Engineer: The target is a HicB family antitoxin of a type II toxin-antitoxin system from Cyanobacteriota: MLEYKGYTAEIEVDIQAGVLHGRVRDIQDVVTFEAETAAELERKFRRCIDVYLEFCQETQQEPNRPGLQPDSKTIALKATPDLCRAADHAGKSIDSWAQDVLSEAARRSLEPFA

The starting binder is a nanobody, numbered sequentially rather than by an antibody scheme: QVQLVESGGGLVQAGDSLRLSCAASGRNAFAPIMGWFRQAPGKERERVASIDWIEDTIDYADSVKGRFTISRDNAKRTLYLQMNTLKPEDTAVYYCAANPDYPDGYWGQGTQVTVSS

The predicted pose of the binder on its target:
């Protein structure tokens, strides 16, 4: 499995075109590349990631990142009685309530550096 | 969600030029591989032009080589197709597509180009 700047890719053989087709894993954006030989795979992959990151910067978009983004990493919480009651009072599922609260706390924690 | 919206189509005379635009919205609306396709009434959709930003390569259908030019403006999130020396055979609905050969590919709704003799 190829890895570069925290990204990984799946490789498949396109027999009709005679190429190796790569697709970056675990992100919502569709980022693909092709190589004619296994020797080119790493170069093409690294180039693809660099172009993707450059594009995100030019368009002022946050790049998708696997394993370092909230939607790529899950944490487990014990649903204590207080957490359940707080979610019920807010009219939310425990998951939704916890996500909202943790997101707000994270945003506040990052303000001193902005 | 990525959305592609084509514009610039219309009715023109043979020999005229048109420039089609494909405005993209959403996260990374421009994939590394993008292209223009067209479908005339009663015919299958065909590739007109494609661009690969990783390798800086461009491919055109033989029927449009020398007359059509594909380009991209990342800051405007827009893909263009400049169509010169239009012929009645170019009459079709033109579609913009991102990663058209892959399951995660997506397409615009199309814009009509009609070239009269």
């Amino acid at each position: 499995m190829l890895e570069y700047k925290g990204y990984t890719a799946e490789i498949e053989v396109d027999i009709q075109a005679g190429v190796l087709h790569g697709r970056v894993r675990d992100i919502q954006d569709v980022v693909t590349f092709e190589a004619e030989t296994a020797a080119e795979l790493e170069r093409k992959f690294r180039r693809c990631i660099d172009v993707y990151l450059e594009f995100c910067q030019e368009t002022q978009q946050e790049p998708n990142r696997p394993g370092l983004q909230p939607d790529s990493k899950t944490i487990a919480l014990k649903a204590t009685p207080d957490l359940c009651r707080a979610a019920d009072h807010a009219g939310k599922s425990i998951d939704s309530w916890a996500q909202d609260v943790l997101s707000e706390a994270a945003r506040r924690s990052l303000e001193p550096f902005a | 969600q990525v959305q592609l919206v084509e514009s610039g189509g219309g009715l023109v005379q043979a020999g005229d030029s048109l420039r089609l635009s494909c405005a993209a919205s959403g996260r990374n609306a421009f994939a590394p591989i993008m292209g223009w396709f067209r479908q005339a009434p009663g015919k299958e959709r065909e590739r007109v032009a494609s661009i690969d930003w990783i390798e800086d390569t461009i491919d055109y259908a033989d029927s449009v080589k020398g007359r059509f030019t594909i380009s991209r403006d990342n800051a405007k999130r827009t893909l263009y197709l400049q169509m010169n020396t239009l012929k009645p055979e170019d009459t079709a609905v033109y579609y913009c597509a991102a990663n058209p050969d892959y399951p995660d590919g997506y397409w615009g709704q199309g814009t009509q180009v009609t070239v009269s003799s």

How does it sit?

Analyst: It has no reliable placement on the target. All structures and outcomes here are computed predictions, untested by experiment.

Engineer: The first step is R27K in the binder's CDR1, where arginine has no defined contacts. Does it make the association less stable?

Analyst: No, predicted stability is about the same, so the starting design stays. Lysine only grazes target D29, Q61, E62 and N64, and it offers the same charge as before.

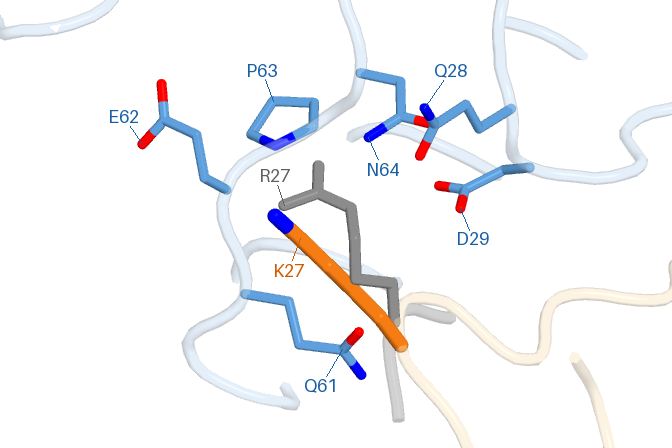
R27K near target D29, Q61, E62 and N64, with the old side chain gray, the new one orange and target residues blue. Each close-up shows one of several predicted models, with close polar atoms joined by dashes; some don't hold up in repeat predictions, and the text doesn't count them.

Engineer: What's the verdict on N28S in CDR1 with D104F in CDR3, neither starting from a settled contact?

Analyst: Indifferent: no real change in predicted binding, and neither is kept. The binder still lacks a dependable pose, so this says little about either position.

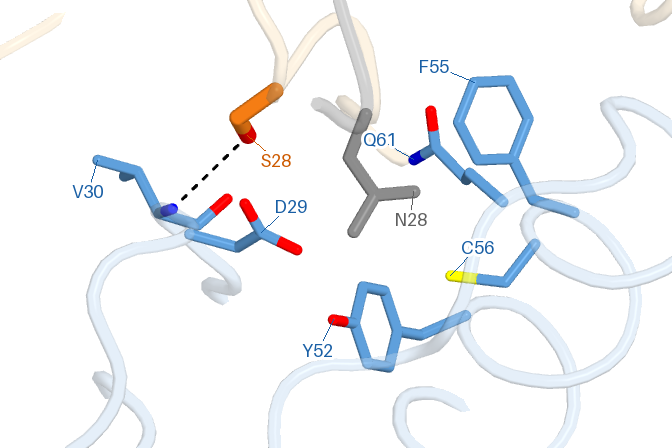
N28S with target D29, V30, Y52 and F55.

Engineer: True or false: P100Y, at a CDR3 proline with no established partner, strengthens binding.

Analyst: True, predicted binding improves, and this becomes the best design so far. The binder now has a defined pose, yet Y100 makes no steady target contact. Removing proline's backbone constraint may let CDR3 present its other residues better.

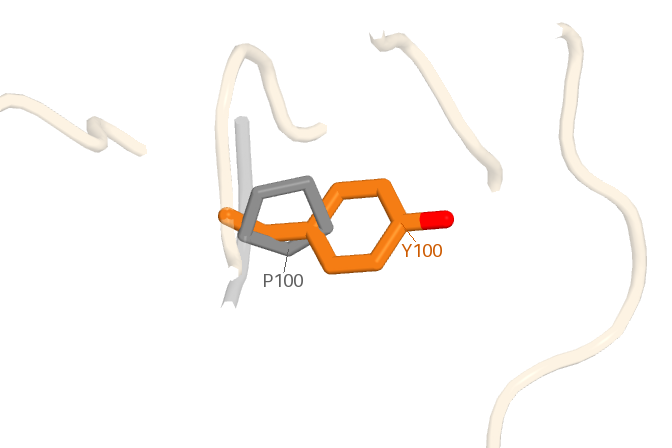
P100Y, with the old binder laid onto the new pose and no target residue close enough to draw.

Engineer: In CDR3, Y102 lies against target strand residues H21, T32, F33 and E34, and P103 against H21. Would a Y102N and P103N variant be preferred?

Analyst: No, the best design so far is predicted to bind better. N102 just brushes target T32, N103 has no steady partner, and binder D104 loses its hydrogen bond and packing with T32. Small polar side chains probably cover these strands poorly, though the two effects can't be separated.

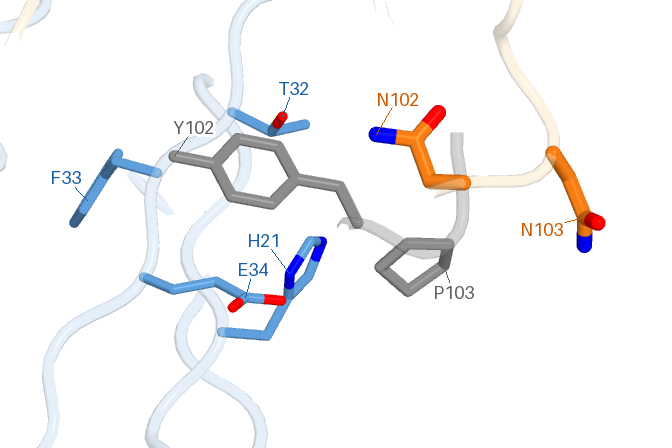
Y102N and P103N with target H21, T32, F33 and E34.

Engineer: Next, F30L comes with Y102L. CDR1's F30 touches target V31, V51, Y52 and F55, and Y102 has those strand contacts. Is the association less stable?

Analyst: No, it is predicted to become more stable, and both mutations carry forward. L30 touches only target F55, and L102 rests on E34. Binder R27 gains packing and hydrogen bonds at target Q61 and E62, while binder N28 and E55 lose packing on target D29 and K44, respectively. Smaller hydrophobic side chains may let the loops settle better, but neither mutation can be credited alone.

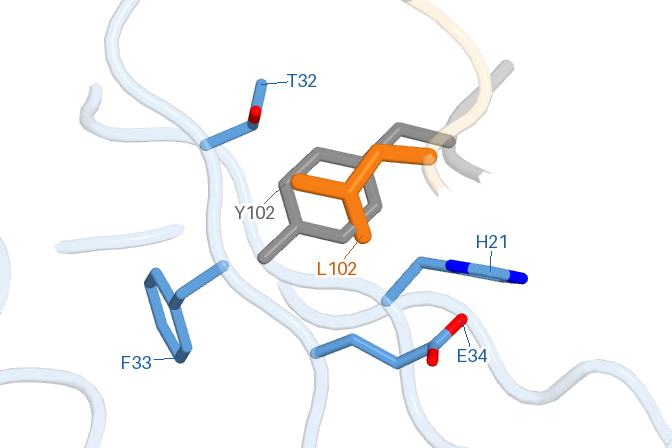
Y102L with target H21, T32, F33 and E34.

Engineer: CDR2's I54 packs against target helix residues R47, C48 and V51, with a backbone hydrogen bond to R47. What's the verdict on I54Y?

Analyst: Unfavorable: predicted binding is much weaker, so I54 stays. No reliable pose remains. Tyrosine is probably too bulky for a spot so close against the helix.

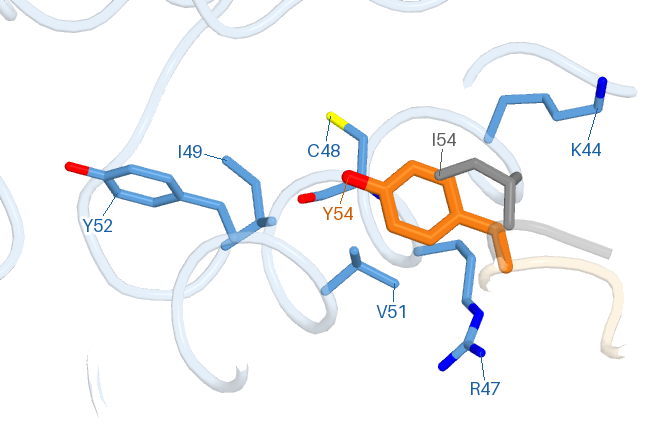
I54Y laid onto the earlier design's pose, with target K44, R47, C48 and V51.

Engineer: Binder R27 forms a salt bridge with target D29 and hydrogen bonds with Q61 and E62. CDR2's D56 forms a salt bridge with target R47. True or false: R27H with D56E strengthens binding.

Analyst: False; predicted binding gets far weaker, and both are dropped. H27 hardly reaches target E62, and E56 hardly reaches R47. The pose shifts: binder N28 and A29 pick up contacts on the target's Q61–E62 loop, but N28, L30 and P32 lose their holds on target V30, F55 and V51. Histidine is shorter and mostly neutral, and glutamate keeps the charge at a different reach, so either could contribute.

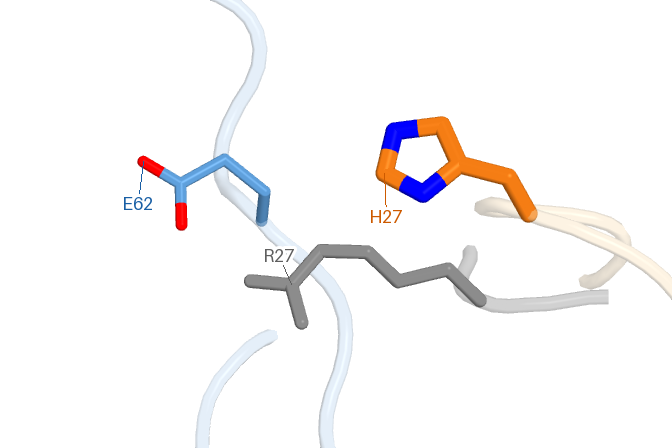
R27H with target E62, the old binder laid onto the new pose.

Engineer: Binder N28 hydrogen bonds to the backbone of target V30. Would N28Y be preferred?

Analyst: Yes, it is predicted to bind better and becomes the best design so far. Y28 packs against target V31, Y52 and F55, and binder D104 gains contact with V30. Covering that hydrophobic patch with a ring apparently outweighs the lost hydrogen bond.

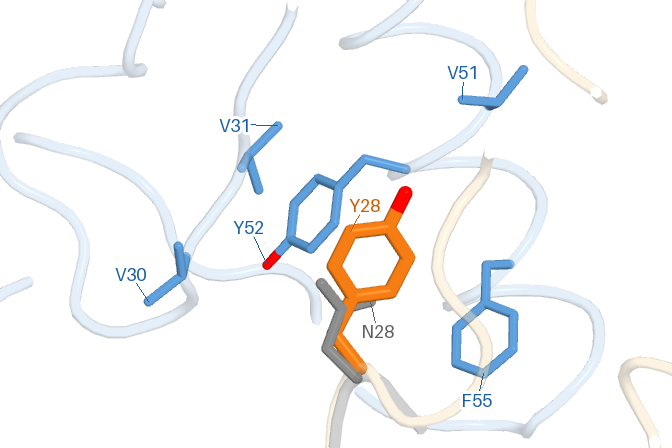
N28Y with target V30, V31, V51, Y52 and F55.

Engineer: Now R27Y with D101Y. R27 holds target D29, Q61 and E62, while CDR3's D101 only skims H21 and E34. Do these make the association less stable?

Analyst: Yes, far less stable in the prediction, so neither is kept. The binder has no dependable placement. Tyrosine cannot replace arginine's salt bridge, a plausible cause, but added bulk at 101 may also matter.

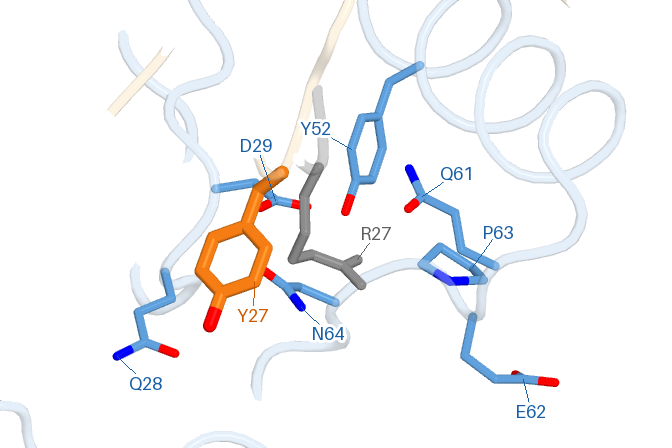
R27Y laid onto the earlier design's pose, with target D29, Q61, E62 and N64.

Engineer: Binder D104 touches target V30 and T32 and hydrogen bonds to T32. What's the verdict on D104P?

Analyst: Unfavorable: much weaker predicted binding, so D104 stays. P104 has no steady contact, and neighboring P103 comes off target H21. Proline lacks both the carboxylate and a backbone NH, and a second consecutive proline may distort CDR3.

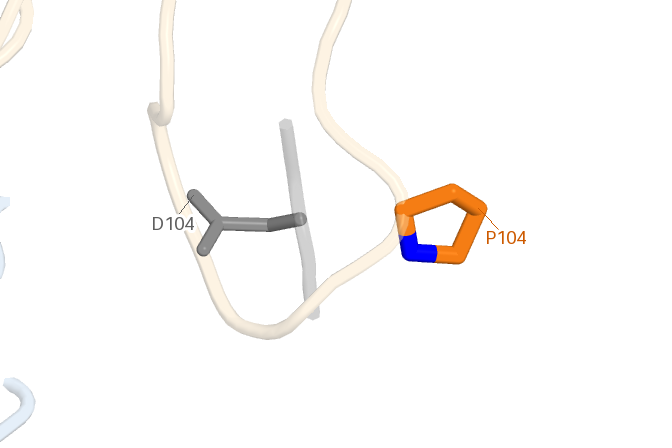
D104P, with the old binder laid onto the new pose and no target residue near enough to show.

Engineer: CDR1's P32 rests on target V51. True or false: P32L strengthens binding.

Analyst: False; predicted binding falls sharply, and proline is retained. The variant has no reliable pose. Leucine is also hydrophobic, so the likelier problem is its size or the loss of proline's control over the loop's shape.

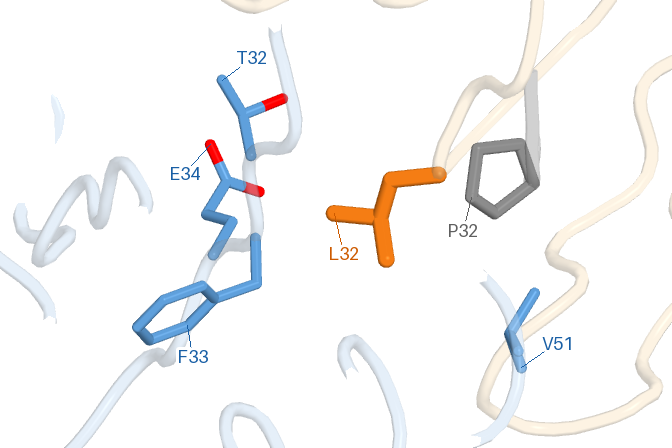
P32L with target T32, F33, E34 and V51.

Engineer: Binder Y28 covers target V31, Y52 and F55. Would Y28L be preferred?

Analyst: No, the best design so far is predicted to bind far better. With leucine, the pose becomes uncertain. It offers neither tyrosine's broad ring nor asparagine's side-chain hydrogen bonding, which may explain why both of those support a pose and it doesn't.

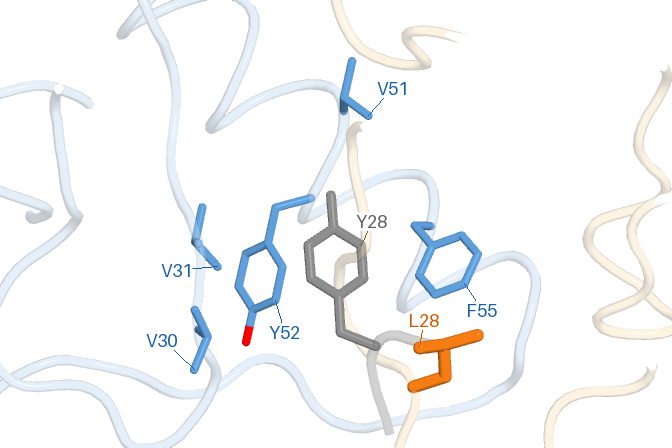
Y28L with target V30, V31, V51, Y52 and F55.

Engineer: CDR2's E55 forms salt bridges with target R43 and K44. Does E55R make the association less stable?

Analyst: Yes, predicted stability drops greatly, so E55 stays. The binder adopts a different pose, with R55 against target T32 and E34 and salt-bridged to E34. The basic pair on the helix probably repels arginine, and the new salt bridge doesn't compensate.

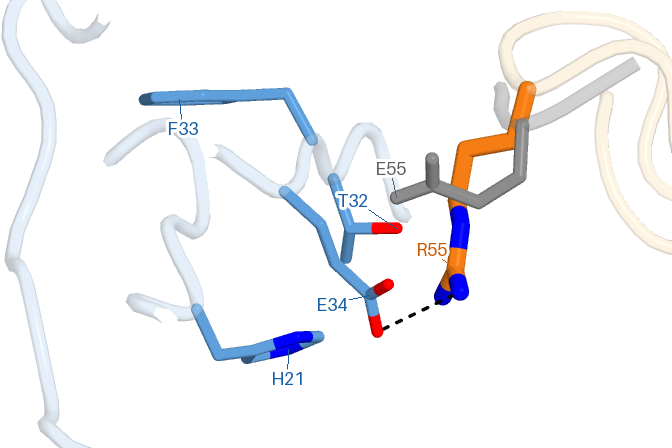
E55R with target H21, T32, F33 and E34, the old binder laid onto the new pose.

Engineer: CDR2's W53 lies against target V51, E54 and F55, with a backbone hydrogen bond to R47. What's the verdict on W53L?

Analyst: Favorable: stronger predicted binding, making this the best design so far. L53 keeps the hydrogen bond and the V51 contact. Binder I54 gains packing on target K44 while giving up V51 and its own backbone bond to R47. The contacts alone don't explain the gain, though a smaller side chain may seat CDR2 more comfortably.

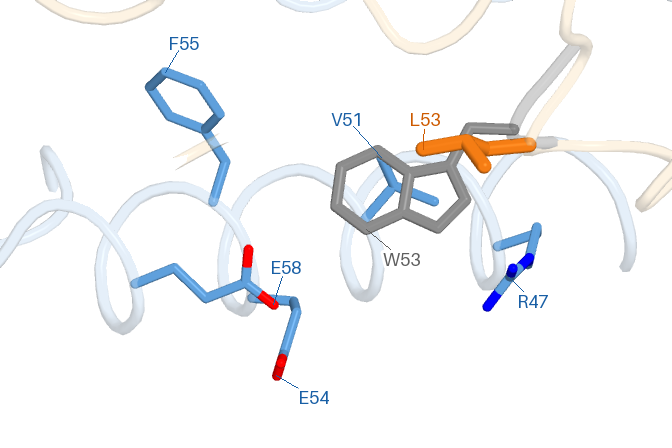
W53L with target R47, V51, E54, F55 and E58.

Engineer: Binder L30 leans on target F55. True or false: L30M strengthens binding.

Analyst: False; predicted binding is essentially unchanged, so L30 stays. Methionine also leans on F55, and its similar size and hydrophobicity probably let it do the same job.

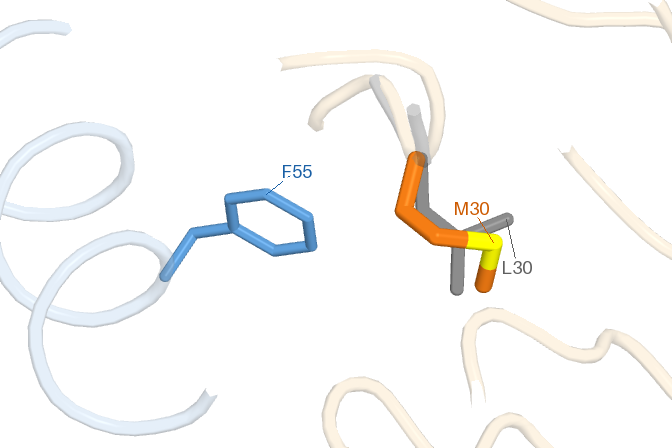
L30M with target F55.

Engineer: At that same contact between binder L30 and target F55, would L30Y be preferred?

Analyst: No, the leucine version is predicted to bind far better and is kept. Tyrosine leaves no trustworthy pose. Phenylalanine allowed one earlier, so a ring alone is an incomplete explanation. The hydroxyl may fit badly, or Y28 may now occupy the space a ring would need.

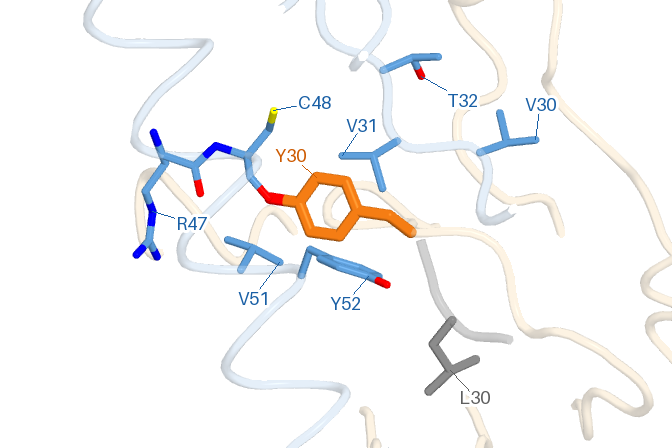
L30Y laid onto the earlier design's pose, with target V31, R47, C48, V51 and Y52.

Engineer: Which design is best overall?

Analyst: The one combining N28Y, F30L, W53L, P100Y and Y102L: QVQLVESGGGLVQAGDSLRLSCAASGRYALAPIMGWFRQAPGKERERVASIDLIEDTIDYADSVKGRFTISRDNAKRTLYLQMNTLKPEDTAVYYCAANYDLPDGYWGQGTQVTVSS

It is predicted to bind far better than the start, with a confidently modelled interface.

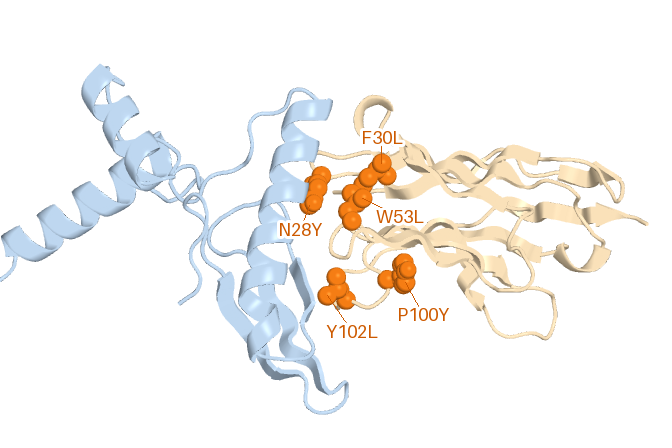
The final complex, with the target pale blue, the binder pale orange and side chains that differ from the start as orange spheres.

Engineer: What does this target want from a binder?

Analyst: The predictions favor hydrophobic cover for target V31, V51, Y52 and F55: an aromatic ring at binder 28, leucine or methionine at 30, proline at 32 and leucine at 53. Binder I54 fits against target K44, R47 and C48.

Around that patch they favor complementary charges, with binder R27 pairing with target D29 and hydrogen bonding to Q61 and E62, and binder E55 facing target R43 and K44. Framework residues N74 and R77 add hydrogen bonds to target E58 and Q61, though no step tests them.

Along the target's strands, they favor binder L102 on F33 and E34, P103 on H21, and N99 and D104 hydrogen bonding to T32. Tyrosine beats proline at binder 100 despite making no steady contact.

The predictions argue against tyrosine at binder 30 or 54, leucine at 28 or 32, a positive charge at 55 and proline at 104. Paired mutations that disrupt R27's salt bridge or put asparagines at 102 and 103 also fare poorly. Side chains suited to the space and local charge seem to matter more than sheer contact area.